Biochemist: One leucine on a helix of the target meets three residues of the starting nanobody at once. The target is a NarX-like N-terminal domain-containing protein from Oceanospirillales, possibly just one domain of it.

Target: MSFRWLVPFLLLFQGSLAWGVTQDDVYAMKRHVFHIVSAFHIITLEAGDQPAIDRLDEKLADAEALLETLEVKEDSVIAEDMQTLKAFWPRFKEHALANDIQDNGYTNAYAIVDINKRRDDMIELLDAIETKVLALYEEEPLRIRLLQLSVEMEQLTMAYLLLSTMVGGAEGIYTGDNNVESTDAMAAAFGQRLRTLIEQARDSDTIGNESLEKGPFSRLADHFRASCLIFR

Starting nanobody: QVQLQESGGGLVQAGGSLRLSCAASGSITRKDVMGWYRQAPGKQREFVAISLDKGTYLAGSVKGRFTISRDNAKNTVYLQMNSLEPEDTAVYYCNVVKNKRRYWGQGTQVTVSA

A model of the two together, with the target as the first chain:
């Protein structure tokens, strides 16, 4: 009688899994950046109450957990970009935590300018990574457009939250790109892109009506409709 | 809106060489990614090479045999294919990533005979 040892083939097979940053990871990090800035503004809107501060801390922890899982090989096309992103993160976090409303009774304009600039810096780094990851991996085009719209929805939500912090009869002080007209134009453009995507998905042989009704398109459309009702 | 036109495909004997070209319409900058994919009969389309502003990346199966280059003034990317093998037989597609969107050419046939 010969006992055959089962070769630990399954362990060797699992140990050969490729490591890398996916398209889903990039879009999740972009959404985290906008979620964090939104939470910064919610602290202002809620007058610095502790639950709002705790929510910001939760969003920061969620983003850090994802960022820590993002490993790339030394020779990866995005290795330098990922190193730069991770090295920049503490600067973004520092400014995300700098809402001084509890000390001053209002959020300092410099704190708003600073987090907005650090947000733009984070998004620029993530845009470079996104472009390279899109070039390396072929994905279903409708899925990618849906992920891109999910990021735009979070950016739109953040923009309206910022505008809500500026309400109080000081509209003439807030001249610039962050105004009601430009934000409404962004919402209209988003709505048109979402309608176009839904129509393309309905015309596709690969997506049924039940998938549209219960799937990610429906959840995104519901989020947009709810946001429009709140801000209008 | 980017339109891509490949050229330079054809029939070649094993060990031979071909150079593919892809001209892009519209404004392409050095920040835009240009590259090549291929699809053999009955298989999924697979990555071959990309050209970035700071270098190039090639699939392991073609490293040392293929070279990618681009001429930004002409909005054109090239694939130099040397030491061709029968398993390199495929339709070769140009691709561009610009403004977060991927664009495909119609493809050019490469056939490597034994």
């Amino acid at each position: 009688m010969s006992f055959r040892w089962l070769v630990p083939f399954l362990l060797l097979f699992q140990g050969s899994l490729a490591w890398g940053v996916t398209q889903d990871d990039v879009y999740a990090m972009k959404r985290h950046v906008f979620h964090i800035v939104s939470a910064f503004h919610i602290i202002t809107l809620e007058a610095g109450d502790q639950p709002a501060i705790d929510r910001l801390d939760e969003k920061l922890a969620d983003a850090e957990a994802l960022l820590e899982t993002l490993e790339v090989k030394e020779d990866s096309v995005i290795a330098e970009d990922m190193q730069t992103l991770k090295a920049f993160w503490p600067r973004f976090k520092e400014h995300a935590l700098a809402n001084d409303i509890q000390d001053n009774g209002y959020t300092n304009a410099y704190a708003i300018v600073d987090i907005n600039k650090r947000r733009d810096d984070m998004i620029e780094l993530l845009d470079a990574i996104e472009t390279k990851v899109l070039a390396l991996y072929e994905e279903e085009p409708l899925r990618i457009r849906l992920l891109q719209l999910s990021v735009e929805m979070e950016q739109l939500t953040m923009a309206y939250l910022l505008l809500s912090t500026m309400v109080g009869g000081a509209e003439g002080i807030y001249t610039g790109d962050n105004n009601v007209e430009s934000t409404d134009a962004m919402a209209a453009a988003f709505g048109q892109r979402l309608r176009t995507l839904i129509e393309q998905a309905r015309d596709s042989d690969t997506i049924g009506n039940e998938s549209l009704e219960k799937g990610p398109f429906s959840r995104l459309a519901d989020h947009f409709r709810a946001s429009c009702l709140i801000f209008r | 809106q980017v339109q891509l036109q490949e050229s330079g495909g054809g029939l070649v004997q094993a060990g031979g060489s071909l150079r593919l070209s892809c001209a892009a319409s519209g404004s392409i900058t050095r920040k835009d990614v240009m590259g090549w994919y291929r699809q053999a009969p009955g298989k999924q389309r697979e990555f071959v090479a990309i050209s970035l502003d700071k270098g190039t990346y090639l699939a392991g199966s073609v490293k040392g045999r293929f070279t990618i280059s681009r001429d930004n003034a002409k909005n054109t990317v090239y694939l130099q294919m040397n030491s061709l093998e029968p398993e390199d037989t495929a339709v070769y597609y140009c691709n561009v990533v610009k403004n977060k969107r991927r664009y495909w050419g119609q493809g050019t046939q490469v056939t490597v005979s034994a």

How should I read the results?

Structural biologist: Every structure and every effect on binding is a computed judgement from a model of the interface, with nothing measured. That leucine is the target's Leu136. All mutations are in the nanobody, numbered sequentially rather than by an antibody scheme.

Biochemist: What does p.Leu52Gln do in CDR2?

Structural biologist: Predicted affinity decreases. Leu52 rests against the target's Val77 and Lys132, whereas the glutamine variant has no reliable pose. A polar amide probably suits those hydrocarbon surfaces less well.

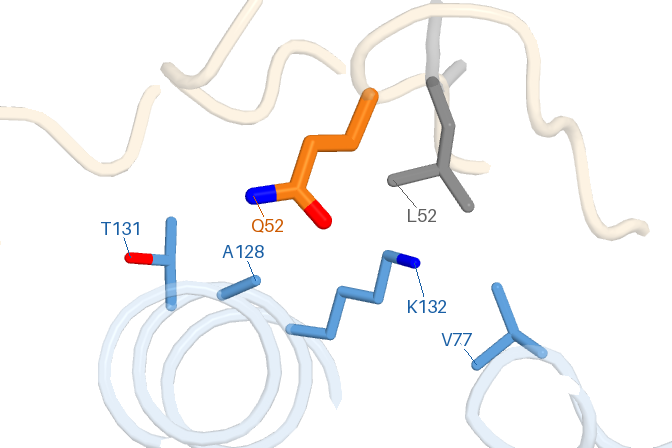
p.Leu52Gln near the target's Val77 and Lys132, with the old side chain gray, the new one orange and target residues blue. Only one of the repeated predictions is pictured each time, with dashes for its possible hydrogen bonds; the text follows the consensus of the predictions, so the two can differ.

Biochemist: And p.Val33Thr, in CDR1?

Structural biologist: It is predicted to be strongly deleterious. Val33 lies against the target's Thr131 and Ala135, and with threonine the model cannot place the nanobody confidently. The shapes are similar, so the likely cost is a hydroxyl where a methyl belongs.

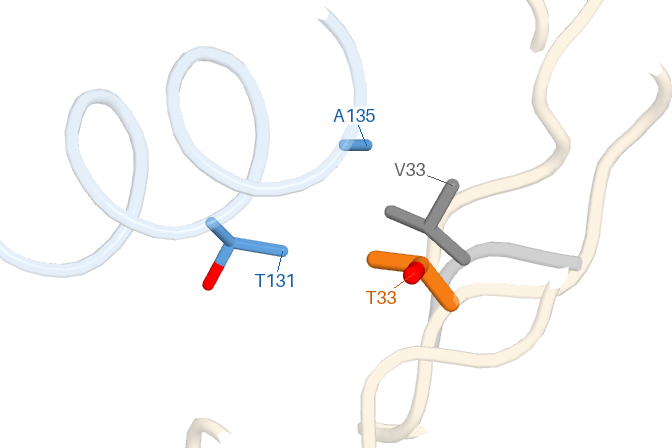
p.Val33Thr beside the target's Thr131 and Ala135.

Biochemist: What about p.Leu52Gln/p.Arg102Gly, spanning CDR2 and CDR3?

Structural biologist: The pair comes out far behind in the prediction. Arg102 hydrogen-bonds to the target backbone at Leu134 and Tyr137, which a glycine side chain cannot do, and no dependable pose emerges. Since the drop exceeds that of Gln52 alone, glycine seems to add harm, perhaps through loop flexibility.

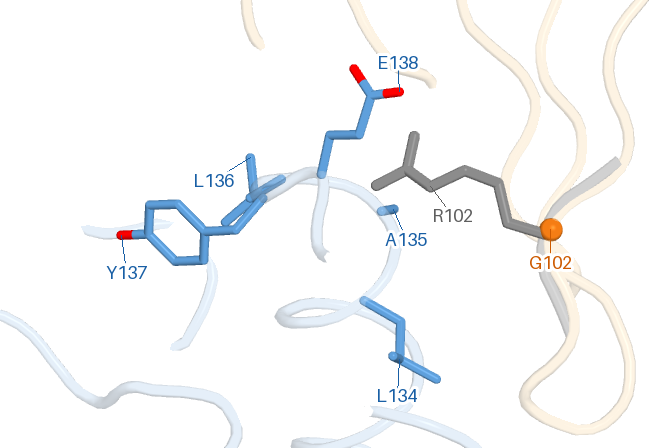
p.Arg102Gly laid onto the parent pose, near the target's Leu134 and Tyr137.

Biochemist: How does p.Lys100His fare in CDR3?

Structural biologist: It underperforms in silico, leaving the pose uncertain. Despite the target's like-charged Lys30 nearby, Lys100 forms salt bridges with Asp127 and Glu130, and its backbone hydrogen-bonds to Gln148. Histidine, shorter and mostly neutral, presumably cannot serve that acidic pair.

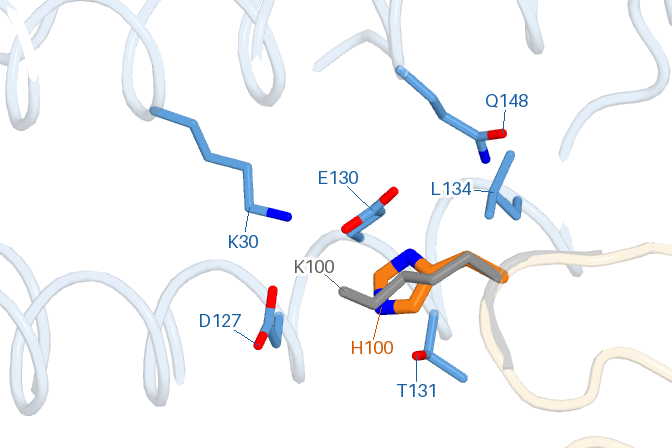
p.Lys100His laid onto the parent pose, among the target's Lys30, Asp127, Glu130 and Gln148.

Biochemist: What happens with p.Ile50Tyr/p.Tyr57Ala, both in CDR2?

Structural biologist: Predicted affinity falls. In the parent sequence, Ile50 touches the target's Leu136 and Tyr57 its Val77, but the variant has no trustworthy placement. Crowding at 50 or lost packing at 57 could be responsible; this trial cannot separate them.

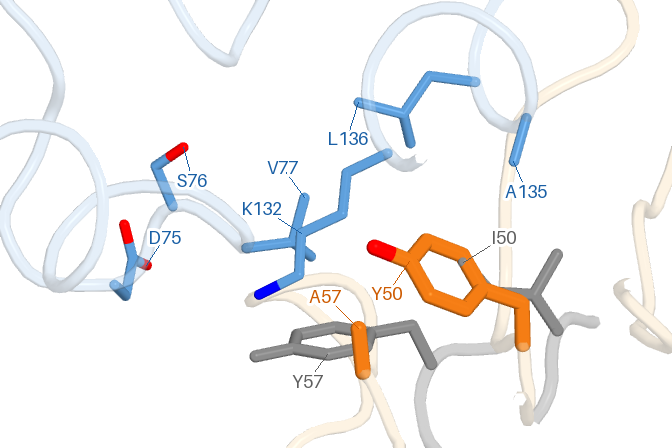
p.Ile50Tyr/p.Tyr57Ala near the target's Val77 and Leu136.

Biochemist: And p.Val97Thr, in CDR3?

Structural biologist: Predicted affinity decreases sharply. Val97 nestles against the target's Thr131, Leu134 and Ala135, while threonine yields no convincing pose. As at 33, a hydroxyl would probably shed its water without finding a partner.

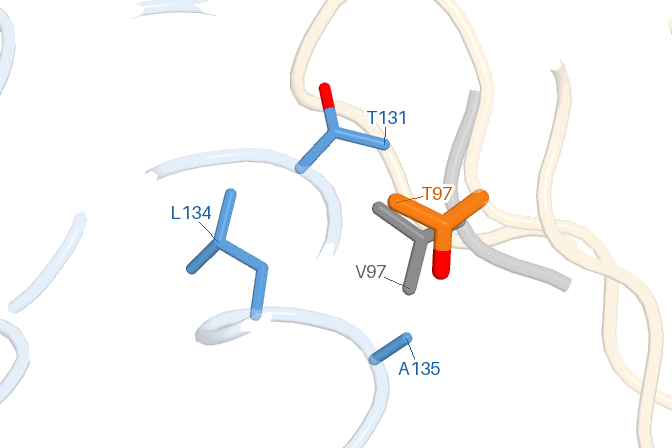
p.Val97Thr facing the target's Thr131, Leu134 and Ala135.

Biochemist: What does p.Tyr57Ile give?

Structural biologist: It underperforms badly in silico. Tyrosine leans on the target's loop residue Val77, and with isoleucine the docking becomes unreliable. Hydrophobicity alone seems insufficient here; reach or a polar tip may matter.

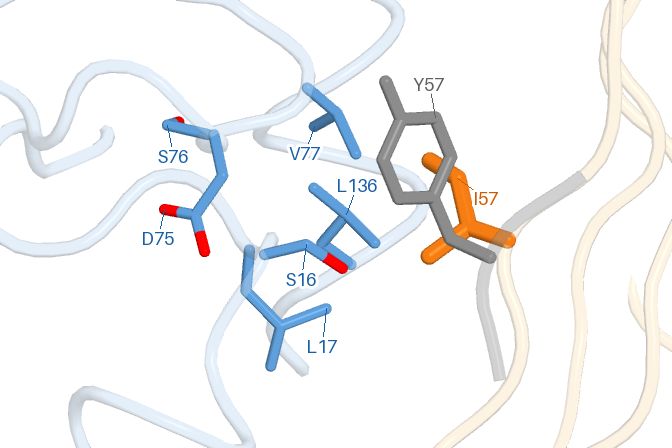
p.Tyr57Ile near the target's Ser76, Val77 and Leu136.

Biochemist: How about p.Ile50Phe/p.Val97Lys?

Structural biologist: That combination is predicted to be highly deleterious, and its pose is unresolved. It puts a ring where Ile50 meets the target's Leu136, and a charge where Val97 meets the helix around Ala135. Either could disrupt the packing.

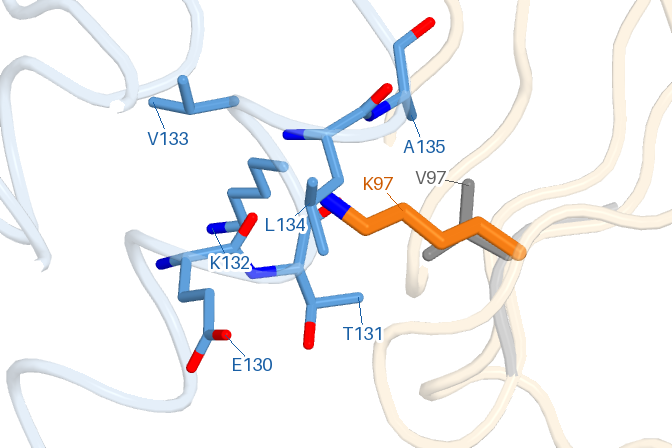
p.Val97Lys laid onto the parent pose, near the target's Thr131, Leu134 and Ala135.

Biochemist: And p.Tyr57Glu?

Structural biologist: Predicted affinity increases greatly, and this becomes the parent sequence. Glu57 keeps tyrosine's contact with the target's Val77, adds packing on Trp19 and Leu136, and hydrogen-bonds to Trp19 and the Val77 backbone. A flexible stem with a hydrogen-bonding tip plausibly offers what isoleucine cannot. The nanobody's Phe47 also reaches Trp19 and its Ile50 reaches Ala135, while Val97 loses Thr131.

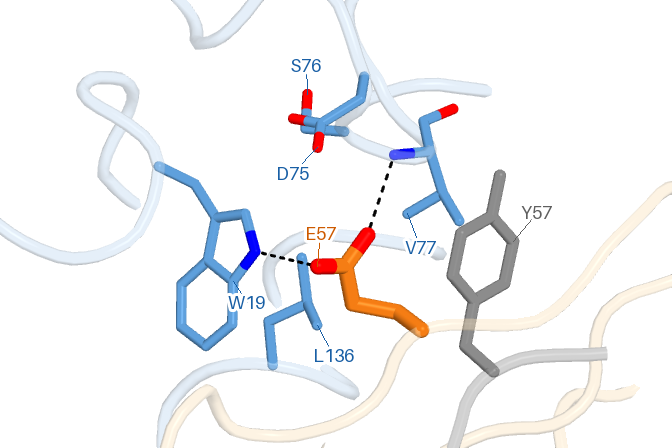
p.Tyr57Glu with the target's Trp19, Val77 and Leu136.

Biochemist: What does p.Thr29Ser do in CDR1?

Structural biologist: It is predicted to be neutral, so the parent sequence stays. Neither residue makes lasting contact with the target, which probably explains the indifference.

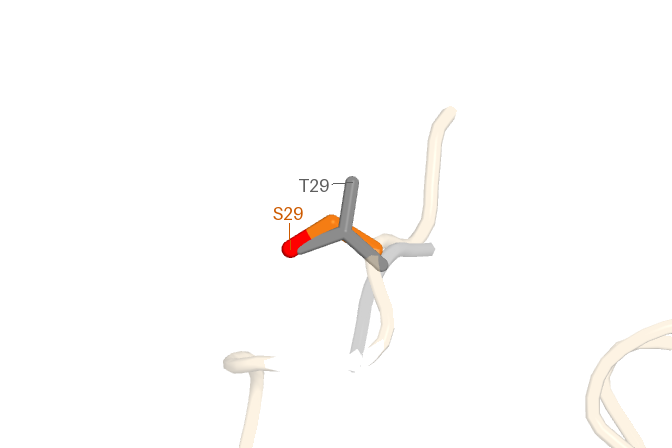
p.Thr29Ser, with no target residue close enough to be drawn.

Biochemist: And p.Ile50Thr?

Structural biologist: This comes out well behind in the prediction. Ile50 now covers the target's Ala135 and Leu136, and the threonine variant lacks a credible pose. A smaller, polar residue likely covers that nonpolar patch poorly.

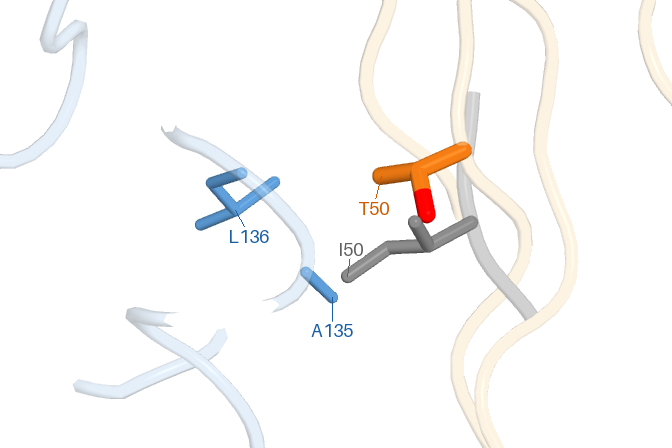
p.Ile50Thr beside the target's Ala135 and Leu136.

Biochemist: What about p.Val97Ile?

Structural biologist: Predicted affinity drops steeply. Isoleucine touches the target's Leu134 and Ala135 just as valine does, so local contacts don't explain it. Elsewhere, the nanobody's Phe47 and Glu57 both lose the target's Trp19, hinting that the extra carbon shifts how the nanobody sits.

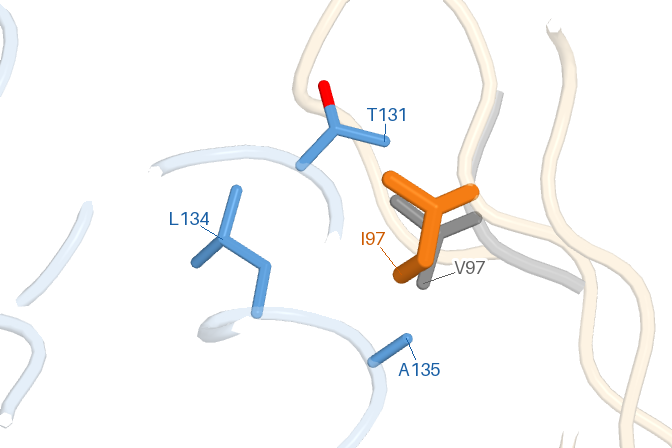
p.Val97Ile against the target's Thr131, Leu134 and Ala135.

Biochemist: How does p.Leu52Val/p.Arg102Pro fare?

Structural biologist: It outperforms the parent sequence in silico and replaces it. Val52 retains the target's Val77 and Lys132, while Pro102 trades arginine's hydrogen bonds to the target backbone for contact with Ile144. The nanobody's Val33 gains packing on Thr131 and Lys132, and its Ile50 on Val77, although the Trp19 contacts disappear. Closer packing or a stiffer CDR3 may help, but neither mutation can be credited alone.

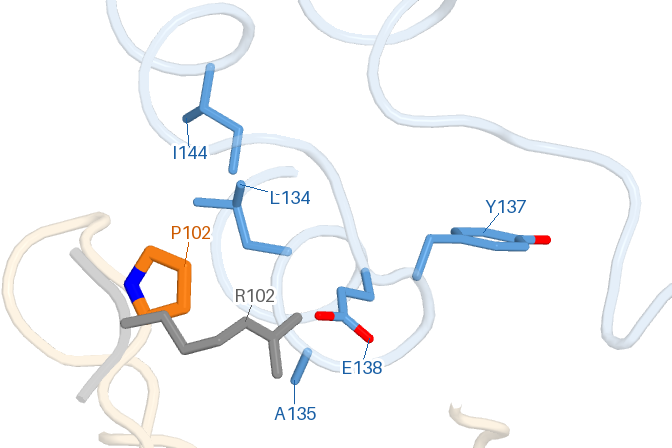
p.Arg102Pro near the target's Leu134, Tyr137 and Ile144.

Biochemist: And p.Val52Ala?

Structural biologist: It is predicted to be beneficial and is carried forward. Alanine gives up the target's Val77 but keeps Lys132. The nanobody's Asp53 and Lys54 gain salt bridges to the target's Lys132 and Asp81 respectively, and Glu57 packs against Val77. Less bulk may let CDR2 settle closer.

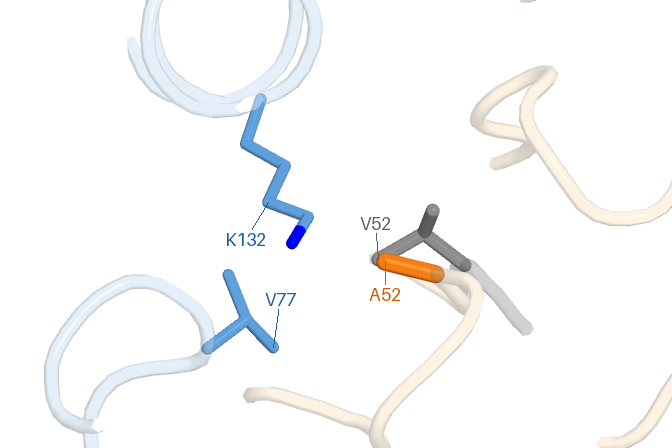
p.Val52Ala beside the target's Val77 and Lys132.

Biochemist: What comes of p.Asn99Asp/p.Pro102Arg, both in CDR3?

Structural biologist: Predicted affinity is essentially unchanged, and the parent sequence stands. Position 99 has no persistent target contact either way. Pro102 only grazes the target's Ile144, whereas arginine regains the Leu134 and Tyr137 backbone and touches Glu138. Meanwhile, the nanobody's Glu57 loses packing on the target's Ser76. Proline therefore looks dispensable, though Asp99 could mask a difference.

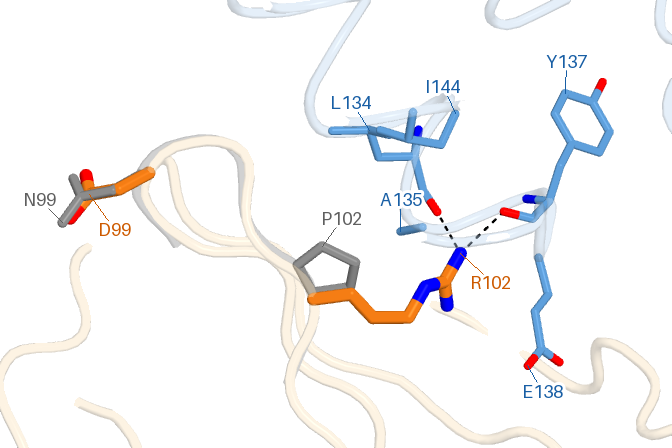
p.Asn99Asp/p.Pro102Arg near the target's Leu134, Tyr137, Glu138 and Ile144.

Biochemist: Which design is best overall?

Structural biologist: The one carrying p.Leu52Ala/p.Tyr57Glu/p.Arg102Pro, which comes out far ahead of the start in the prediction, with a confidently modelled interface.

Final nanobody: QVQLQESGGGLVQAGGSLRLSCAASGSITRKDVMGWYRQAPGKQREFVAISADKGTELAGSVKGRFTISRDNAKNTVYLQMNSLEPEDTAVYYCNVVKNKRPYWGQGTQVTVSA

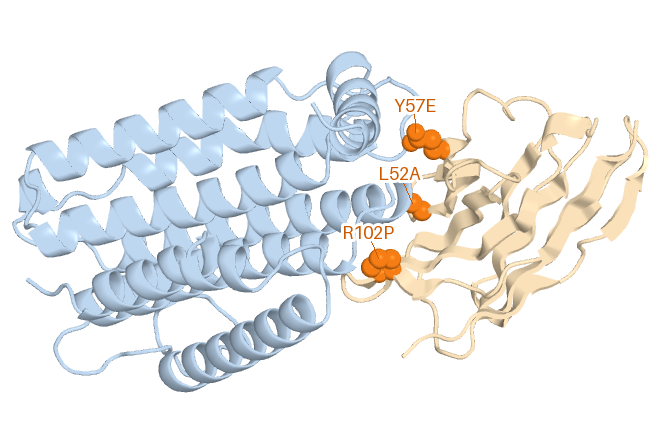
The final complex, with the target pale blue, the nanobody pale orange and side chains that differ from the start as orange spheres.

Biochemist: So what does this target want from a binder?

Structural biologist: The predictions favor closely fitted nonpolar side chains over the target's Thr131 to Leu136 stretch, namely the nanobody's Val33, Ile50 and Val97. Threonine is disfavored at all three, and even isoleucine at 97. Position 52 does best with alanine, which appears to let Asp53 and Lys54 reach their charged partners; glutamine is disfavored there.

Around that core, they favor Glu57, hydrogen-bonding to the target's Ser76 and Val77 backbone, over tyrosine or isoleucine. They also prefer Lys100 to histidine beside the target's Asp127 and Glu130. Position 102 appears to accept arginine or proline, while glycine looks risky.

The framework contributes too, though no trial varies it. Tyr37 hydrogen-bonds to the target backbone from Ala135 to Glu138, Phe47 covers Leu136, Arg45 and Trp104 engage Glu138, and Lys63 pairs with the target's Asp75.